Shaping a nanobody against a Woesebacteria DUF4157 protein

The target is a DUF4157 domain-containing protein from Candidatus Woesebacteria, possibly just one domain of it. Every structure and outcome here is a computer prediction, with no laboratory measurement behind it.

Target sequence: MQIPSNVRVKKFPWTILPILSKYSAHAIYPNVYLPRNIYEDLLTKQPNSKNVSILVHEQTHIERQKQLGWLLWGFKYCFIGRFRLNEELEAIKSSMKYLKSKGKYWDTEKSAKSLSGYLYLWCVDFKTAKAKLEKAWSEA

Starting nanobody: QVQLQESGGGLVQPGGSLRLSCAASGDISSFLFAGWYRQSPGKQRELVATIILTGIANHVYSVKGRFTISRENAKNAWYLQMNSLKPEDTGVYYCHAYSARTRDSWGQGTQVTVSS

Folding the sequences together gives this model.
Amino acid sequence: MQIPSNVRVKKFPWTILPILSKYSAHAIYPNVYLPRNIYEDLLTKQPNSKNVSILVHEQTHIERQKQLGWLLWGFKYCFIGRFRLNEELEAIKSSMKYLKSKGKYWDTEKSAKSLSGYLYLWCVDFKTAKAKLEKAWSEA
Amino acid sequence: QVQLQESGGGLVQPGGSLRLSCAASGDISSFLFAGWYRQSPGKQRELVATIILTGIANHVYSVKGRFTISRENAKNAWYLQMNSLKPEDTGVYYCHAYSARTRDSWGQGTQVTVSS
Repeated sequence: MQIPSNVRVKKFPWTILPILSKYSAHAIYPNVYLPRNIYEDLLTKQPNSKNVSILVHEQTHIERQKQLGWLLWGFKYCFIGRFRLNEELEAIKSSMKYLKSKGKYWDTEKSAKSLSGYLYLWCVDFKTAKAKLEKAWSEA
Repeated sequence: QVQLQESGGGLVQPGGSLRLSCAASGDISSFLFAGWYRQSPGKQRELVATIILTGIANHVYSVKGRFTISRENAKNAWYLQMNSLKPEDTGVYYCHAYSARTRDSWGQGTQVTVSS
């Protein structure tokens, strides 16, 4: 199995940033940065479907950063909550498509709590997040 | 902006083999995963196999051990090696790719007929 050349293992200092290191991966065009345990699982013969969905999520960010330009994308992501919400929903749609093709389920309650919480700087309220996620899952 | 072209279909006897190819034109580097679907007469299109950009492959139970999906990134192509073919495998086979930009992309389909 080959990992794409743009997928890297997260290293110090990324590993000490609480929000970024705790919840897995980032995408900074052209590279995806994964926690070591996820990276190593993706090298196995039968990786966990969740970890593959995380890779798919981050690669979606890469493509969208490529289209808009990574500096402008990063600025909007950091400072415009509506943009952050939209970008996360687009990446989640890709993960949902992959997981549904594998016969897996998406926990919209858990993801709505995450998307409406501190990890995404409260970019959306819970009810709105859950409605958007349920619609995305039904359309996956 | 992405076009997919299947090849390699045809008529084969039960127990025989075929190799399907899908060639992509355009920017295949944006694909998150690709695969093969098939549509038997009177049925809905169903997934056969998927492969992600890392080469991780998954096959549905009905073809596991008989079919193998593979990918050649340098050639912008992916393949379905079909061994031990059965009449039940008869149908139109579609290559599929999924990307963040265009979402689903489909080929026109190639006929596979396994004569009993």

Numbering is sequential along each chain, not by an antibody scheme. The nanobody sits across a largely helical surface. Its CDR1 residues L32 and F33 meet target V56, Q59, K97 and Y98, while CDR2 reaches the target's N-terminal loop and K102. CDR3 forms salt bridges with target E63, E90 and K97, and framework L47 rests against target S101. All substitutions are in the nanobody, each made on the working design, the best so far, and judged against it.

CDR2 residue A57 only grazes target M1. What does A57T do?

Result: The modelled interface improves, and A57T enters the working design. Threonine makes no lasting target contact, and nanobody L32 loses touch with target Q59, so the contacts do not explain the gain.

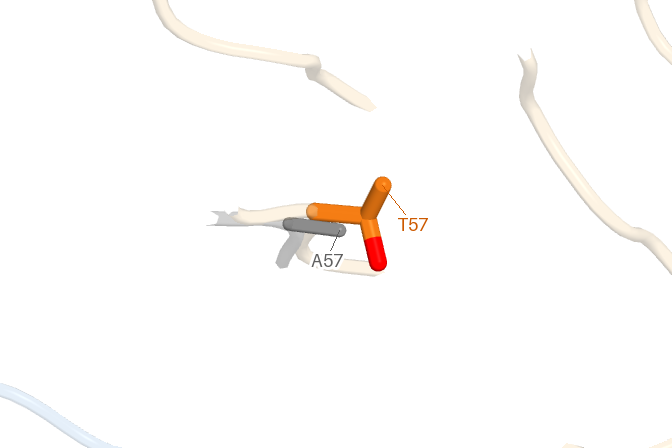
A57T, with no target residue near enough to draw; close-ups show the old side chain in gray, the new in orange and target residues in blue. Dashes in these pictures mark polar contacts in a single prediction; the text goes by what most predictions agree on, which may be fewer bonds.

L53, also in CDR2, lies against target P4, L55 and Q59. How does an aromatic ring fare here, with L53F?

Result: The substitution is predicted to be neutral and is not kept. Phenylalanine retains target L55 and Q59 but misses P4. Nanobody L32 regains target Q59, while T54 loses a backbone hydrogen bond with target Q2 and A100 leaves target E63. Gains and losses may cancel.

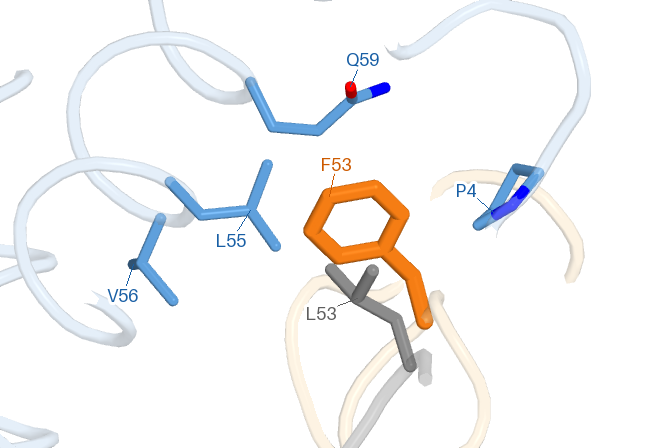
L53F with target P4, L55, V56 and Q59.

H96 in CDR3 brushes target K97. What happens when H96E puts a negative charge there?

Result: Predicted affinity decreases, and H96 stays. The glutamate remains at the fringe of the lysine and forms no salt bridge. The contacts offer no explanation, though an unpaired charge may be costly.

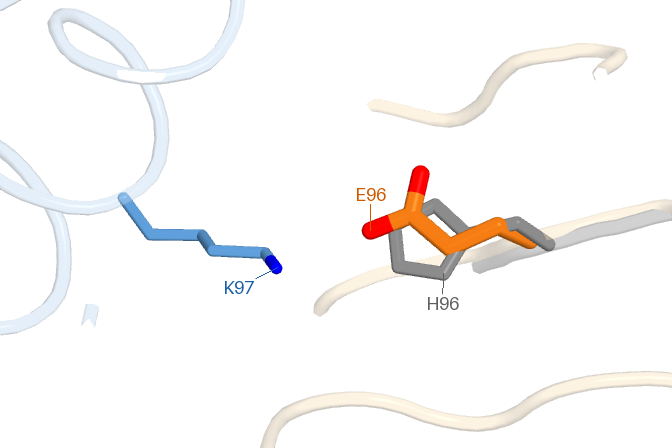
H96E with target K97.

Nanobody L32 touches target V56, and nanobody Y98 lies along target S94 and K97. What follows from L32Q and Y98Q together?

Result: The modelled interface deteriorates sharply, and the pair is discarded. The nanobody can no longer be placed reliably. Losing nonpolar and aromatic surface is a plausible cause, but neither substitution can be singled out.

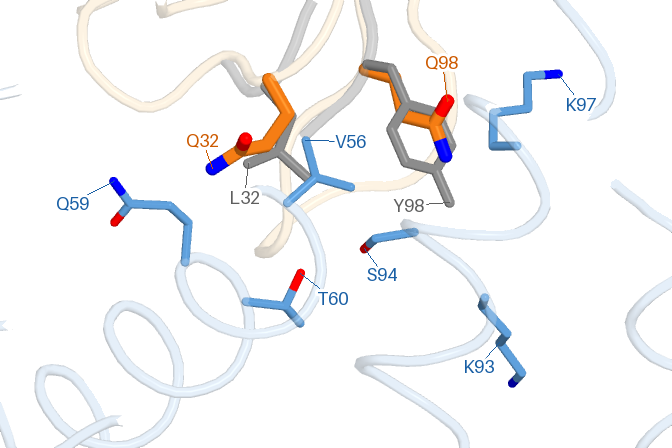
L32Q and Y98Q laid onto the earlier pose, with target V56, Q59, T60, K93, S94 and K97.

N58 in CDR2 leans against target K102 and hydrogen bonds to it. Does lengthening the side chain with N58Q matter?

Result: Predicted affinity is about the same, so N58 remains. Glutamine keeps the hydrogen bond without the close packing, suggesting that either amide can serve this flexible lysine.

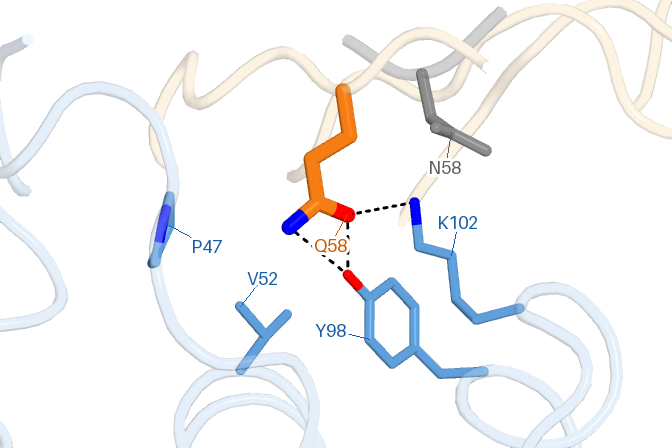
N58Q with target P47, V52, Y98 and K102.

The ring of nanobody F33 nestles against target K97 and Y98. What comes of adding a hydroxyl with F33Y?

Result: This is predicted to diminish binding greatly and is rejected. Tyrosine keeps both neighbours, adds target V56 and hydrogen bonds to the backbone of target S94 and Y98. Despite some gains in CDR2, nanobody I52, T54 and A100 lose their contacts with target V52, Q2 and E63, respectively. Accommodating the hydroxyl may disturb the wider fit, so extra hydrogen bonds need not help.

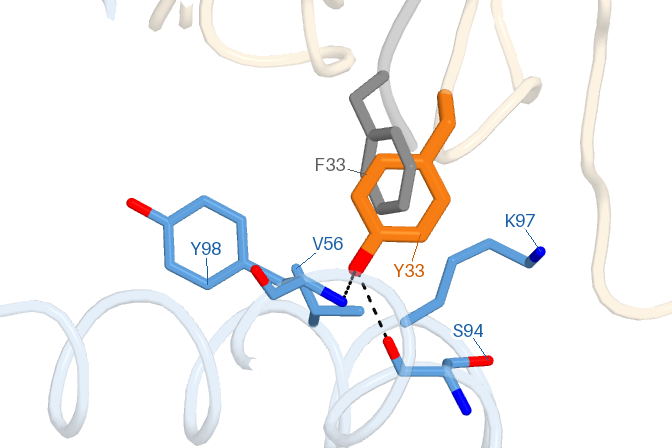
F33Y with target V56, S94, K97 and Y98.

S30 in CDR1 only skims target E63. What about the more rigid S30P?

Result: The modelled interface is about as good as before, and S30 is retained. Proline is just as peripheral, although nanobody T54 loses contact with target P4. The serine hydroxyl apparently contributes little.

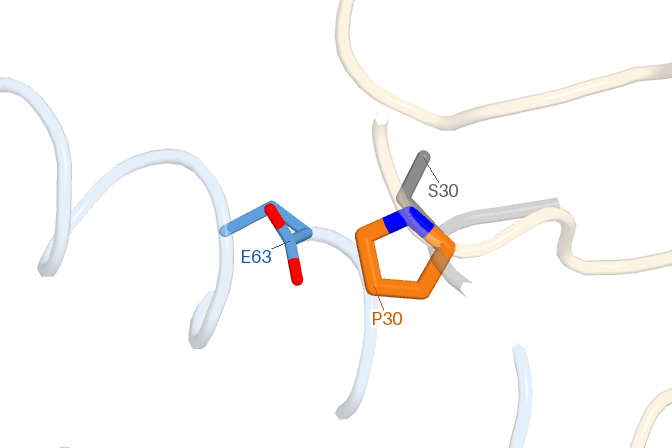
S30P with target E63.

R103 in CDR3 forms a salt bridge with target E90 and hydrogen bonds to its backbone and to target S94. What happens when R103G removes the side chain?

Result: Predicted affinity is far lower, and arginine stays. Glycine makes no persistent contact, and contacts with target Q2, V52 and E63 also vanish, though nanobody T54 picks up target L55. The arginine probably anchors CDR3, and glycine may also loosen the loop.

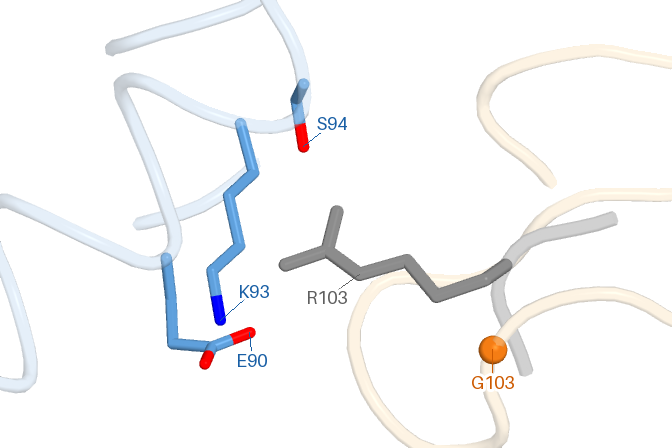
R103G with target E90, K93 and S94.

Nanobody L32 rests against target V56, and nanobody I56 against target M1 and P47. How do L32N and I56L fare together?

Result: The pair is predicted to be strongly deleterious and is dropped. No dependable pose emerges. As with L32Q, an amide replaces a leucine facing valine, which casts suspicion on position 32, but neither design isolates it.

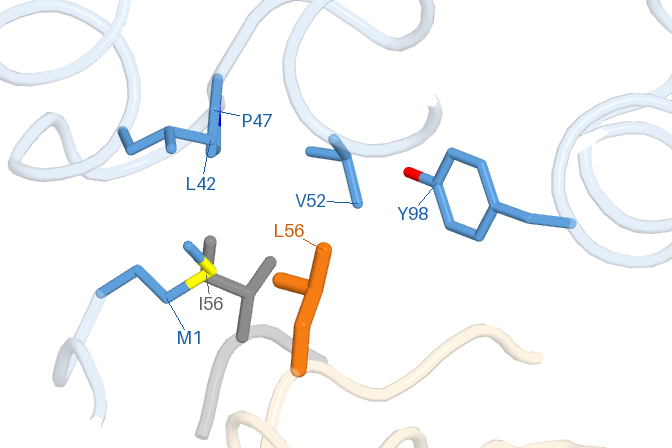
I56L with target M1, L42, P47, V52 and Y98.

In the working design, R101 of CDR3 lies against target Q67. What does R101K, which keeps the charge, do?

Result: Predicted affinity is essentially unchanged, and the substitution is not adopted. Lysine only just reaches Q67, suggesting that this packing counts for little.

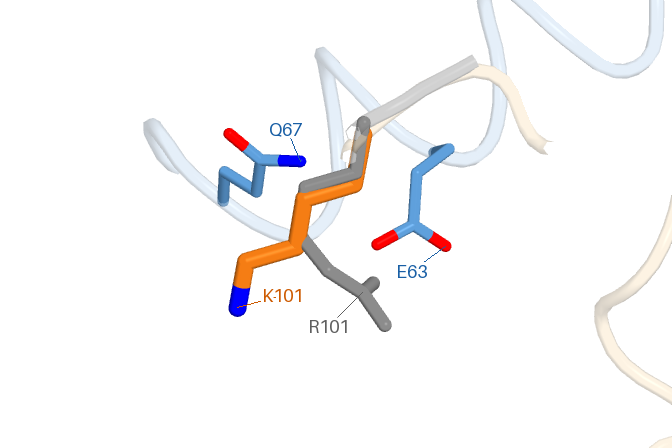
R101K with target E63 and Q67.

F31 in CDR1 has no regular target contact, while nanobody I56 meets target M1 and P47. What is the effect of F31L with I56N?

Result: Together they are predicted to boost binding, and both join the working design. L31 also stays clear of the target. N56 keeps both neighbours and adds a hydrogen bond to the backbone of target K45, while nanobody T54 loses target P4. An amide suits accessible backbone groups, but the credit cannot be divided between the substitutions.

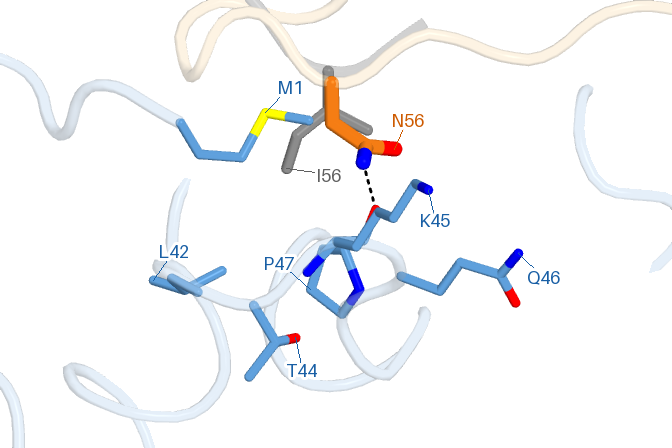
I56N with target M1, L42, T44, K45, Q46 and P47.

D104 in CDR3 forms a salt bridge with target K97. What does the large indole of D104W do there?

Result: Predicted affinity decreases steeply, so D104 is kept. The complex no longer has a trustworthy pose. Tryptophan removes the lysine's charge partner and adds bulk, and either could be responsible.

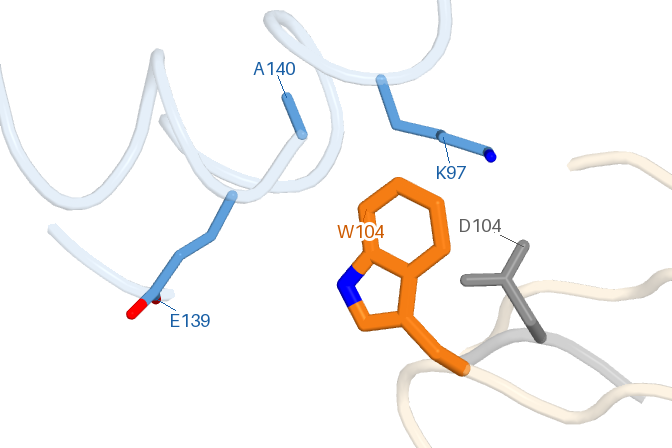
D104W with target K97, E139 and A140.

Nanobody L32 still touches target V56. What happens with L32I alone, a swap for its isomer?

Result: The modelled interface deteriorates greatly, and leucine remains. Isoleucine contacts target V56 and Q59, but the nanobody shifts. CDR2 loses target L55 and its hydrogen bonds to Q2 and K45, and nanobody R103 comes near the like-charged target K93. Branching next to the backbone may fit poorly here. Together with the amide variants, this suggests that leucine's shape matters as well as its hydrophobicity.

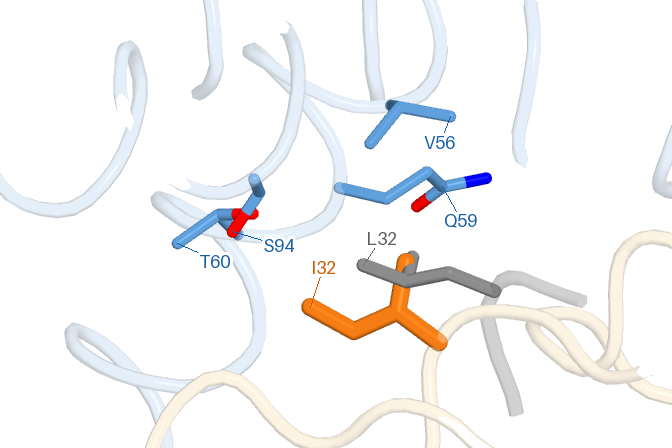
L32I with target V56, Q59, T60 and S94.

Nanobody L53 now touches target P4 and L55. How does L53F fare with F31L and I56N in place?

Result: This time it is predicted to be beneficial and is carried forward. The ring spans target P4, L55, V56 and Q59. Nanobody F33 gains target V56, and T54 gains target M1 and P4, while L32 loses target V56, I52 loses target V52 and the backbone bond to target Q2 disappears. The ring seems to cover this largely nonpolar patch more fully than in the earlier background, so a substitution's value can depend on the rest of the design.

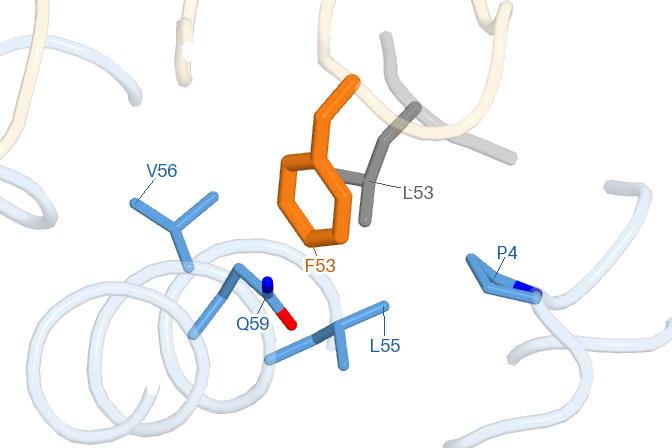
L53F in the updated design, with target P4, L55, V56 and Q59.

I52 in CDR2 sits against target Y98. Does moving its branch with I52L make a difference?

Result: The change is predicted to be neutral, and I52 stays. Leucine keeps target Y98 and adds M1, and nanobody S30 gains target E63. However, F53 loses target V56 and A100 loses target R64, in what looks like an even trade.

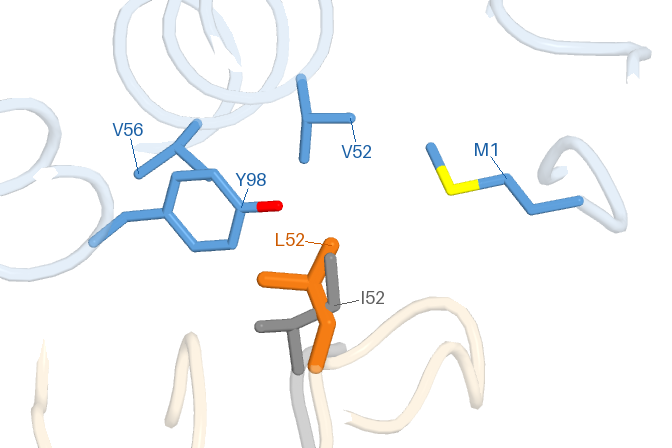
I52L with target M1, V52, V56 and Y98.

Nanobody F53 covers target P4, L55, V56 and Q59. What does a smaller, polar ring do, in F53H?

Result: Predicted affinity is lower, and phenylalanine is retained. Histidine keeps only target Q59, probably because it matches the nonpolar neighbours poorly. Nanobody S30 again gains target E63, and A100 loses target R64.

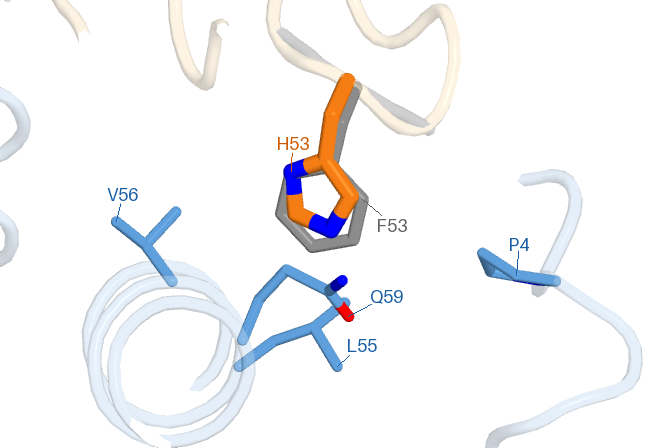
F53H with target P4, L55, V56 and Q59.

The best design overall carries F31L, L53F, I56N and A57T. Its interface is confidently modelled, and its predicted affinity is far higher than that of the starting nanobody.

Final sequence: QVQLQESGGGLVQPGGSLRLSCAASGDISSLLFAGWYRQSPGKQRELVATIIFTGNTNHVYSVKGRFTISRENAKNAWYLQMNSLKPEDTGVYYCHAYSARTRDSWGQGTQVTVSS

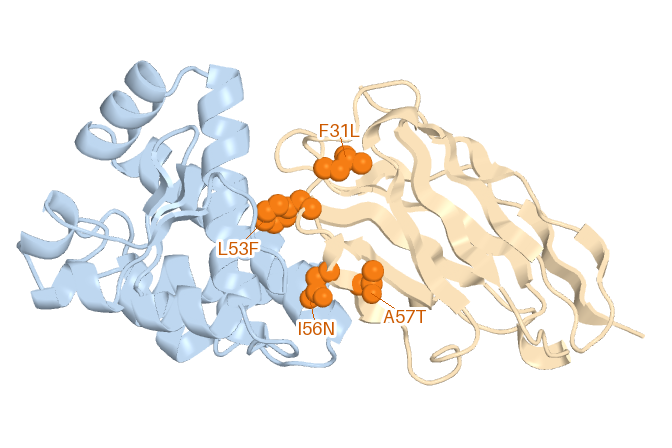
The final complex, with the target pale blue, the nanobody pale orange and side chains that differ from the start as orange spheres.

What, then, does this target want from a binder? The predictions favor a closely fitted hydrophobic centre: leucine at nanobody position 32 near target V56 and Q59, phenylalanine at 33 against target V56, K97 and Y98, and, with L31 and N56 present, phenylalanine at 53 over target P4, L55, V56 and Q59. Alongside it they favor charged anchors, with nanobody R103 facing target E90 and D104 facing target K97. Nanobody Y98 is worth keeping, though it is never varied alone. T57 and the L31 and N56 pair are also favored, for less certain reasons.

Nanobody positions 30, 52, 58 and 101 tolerate the alternatives tried. The predictions argue against isoleucine and probably amides at 32, a hydroxyl on the ring at 33, histidine at 53, glutamate at 96, and giving up either charged anchor.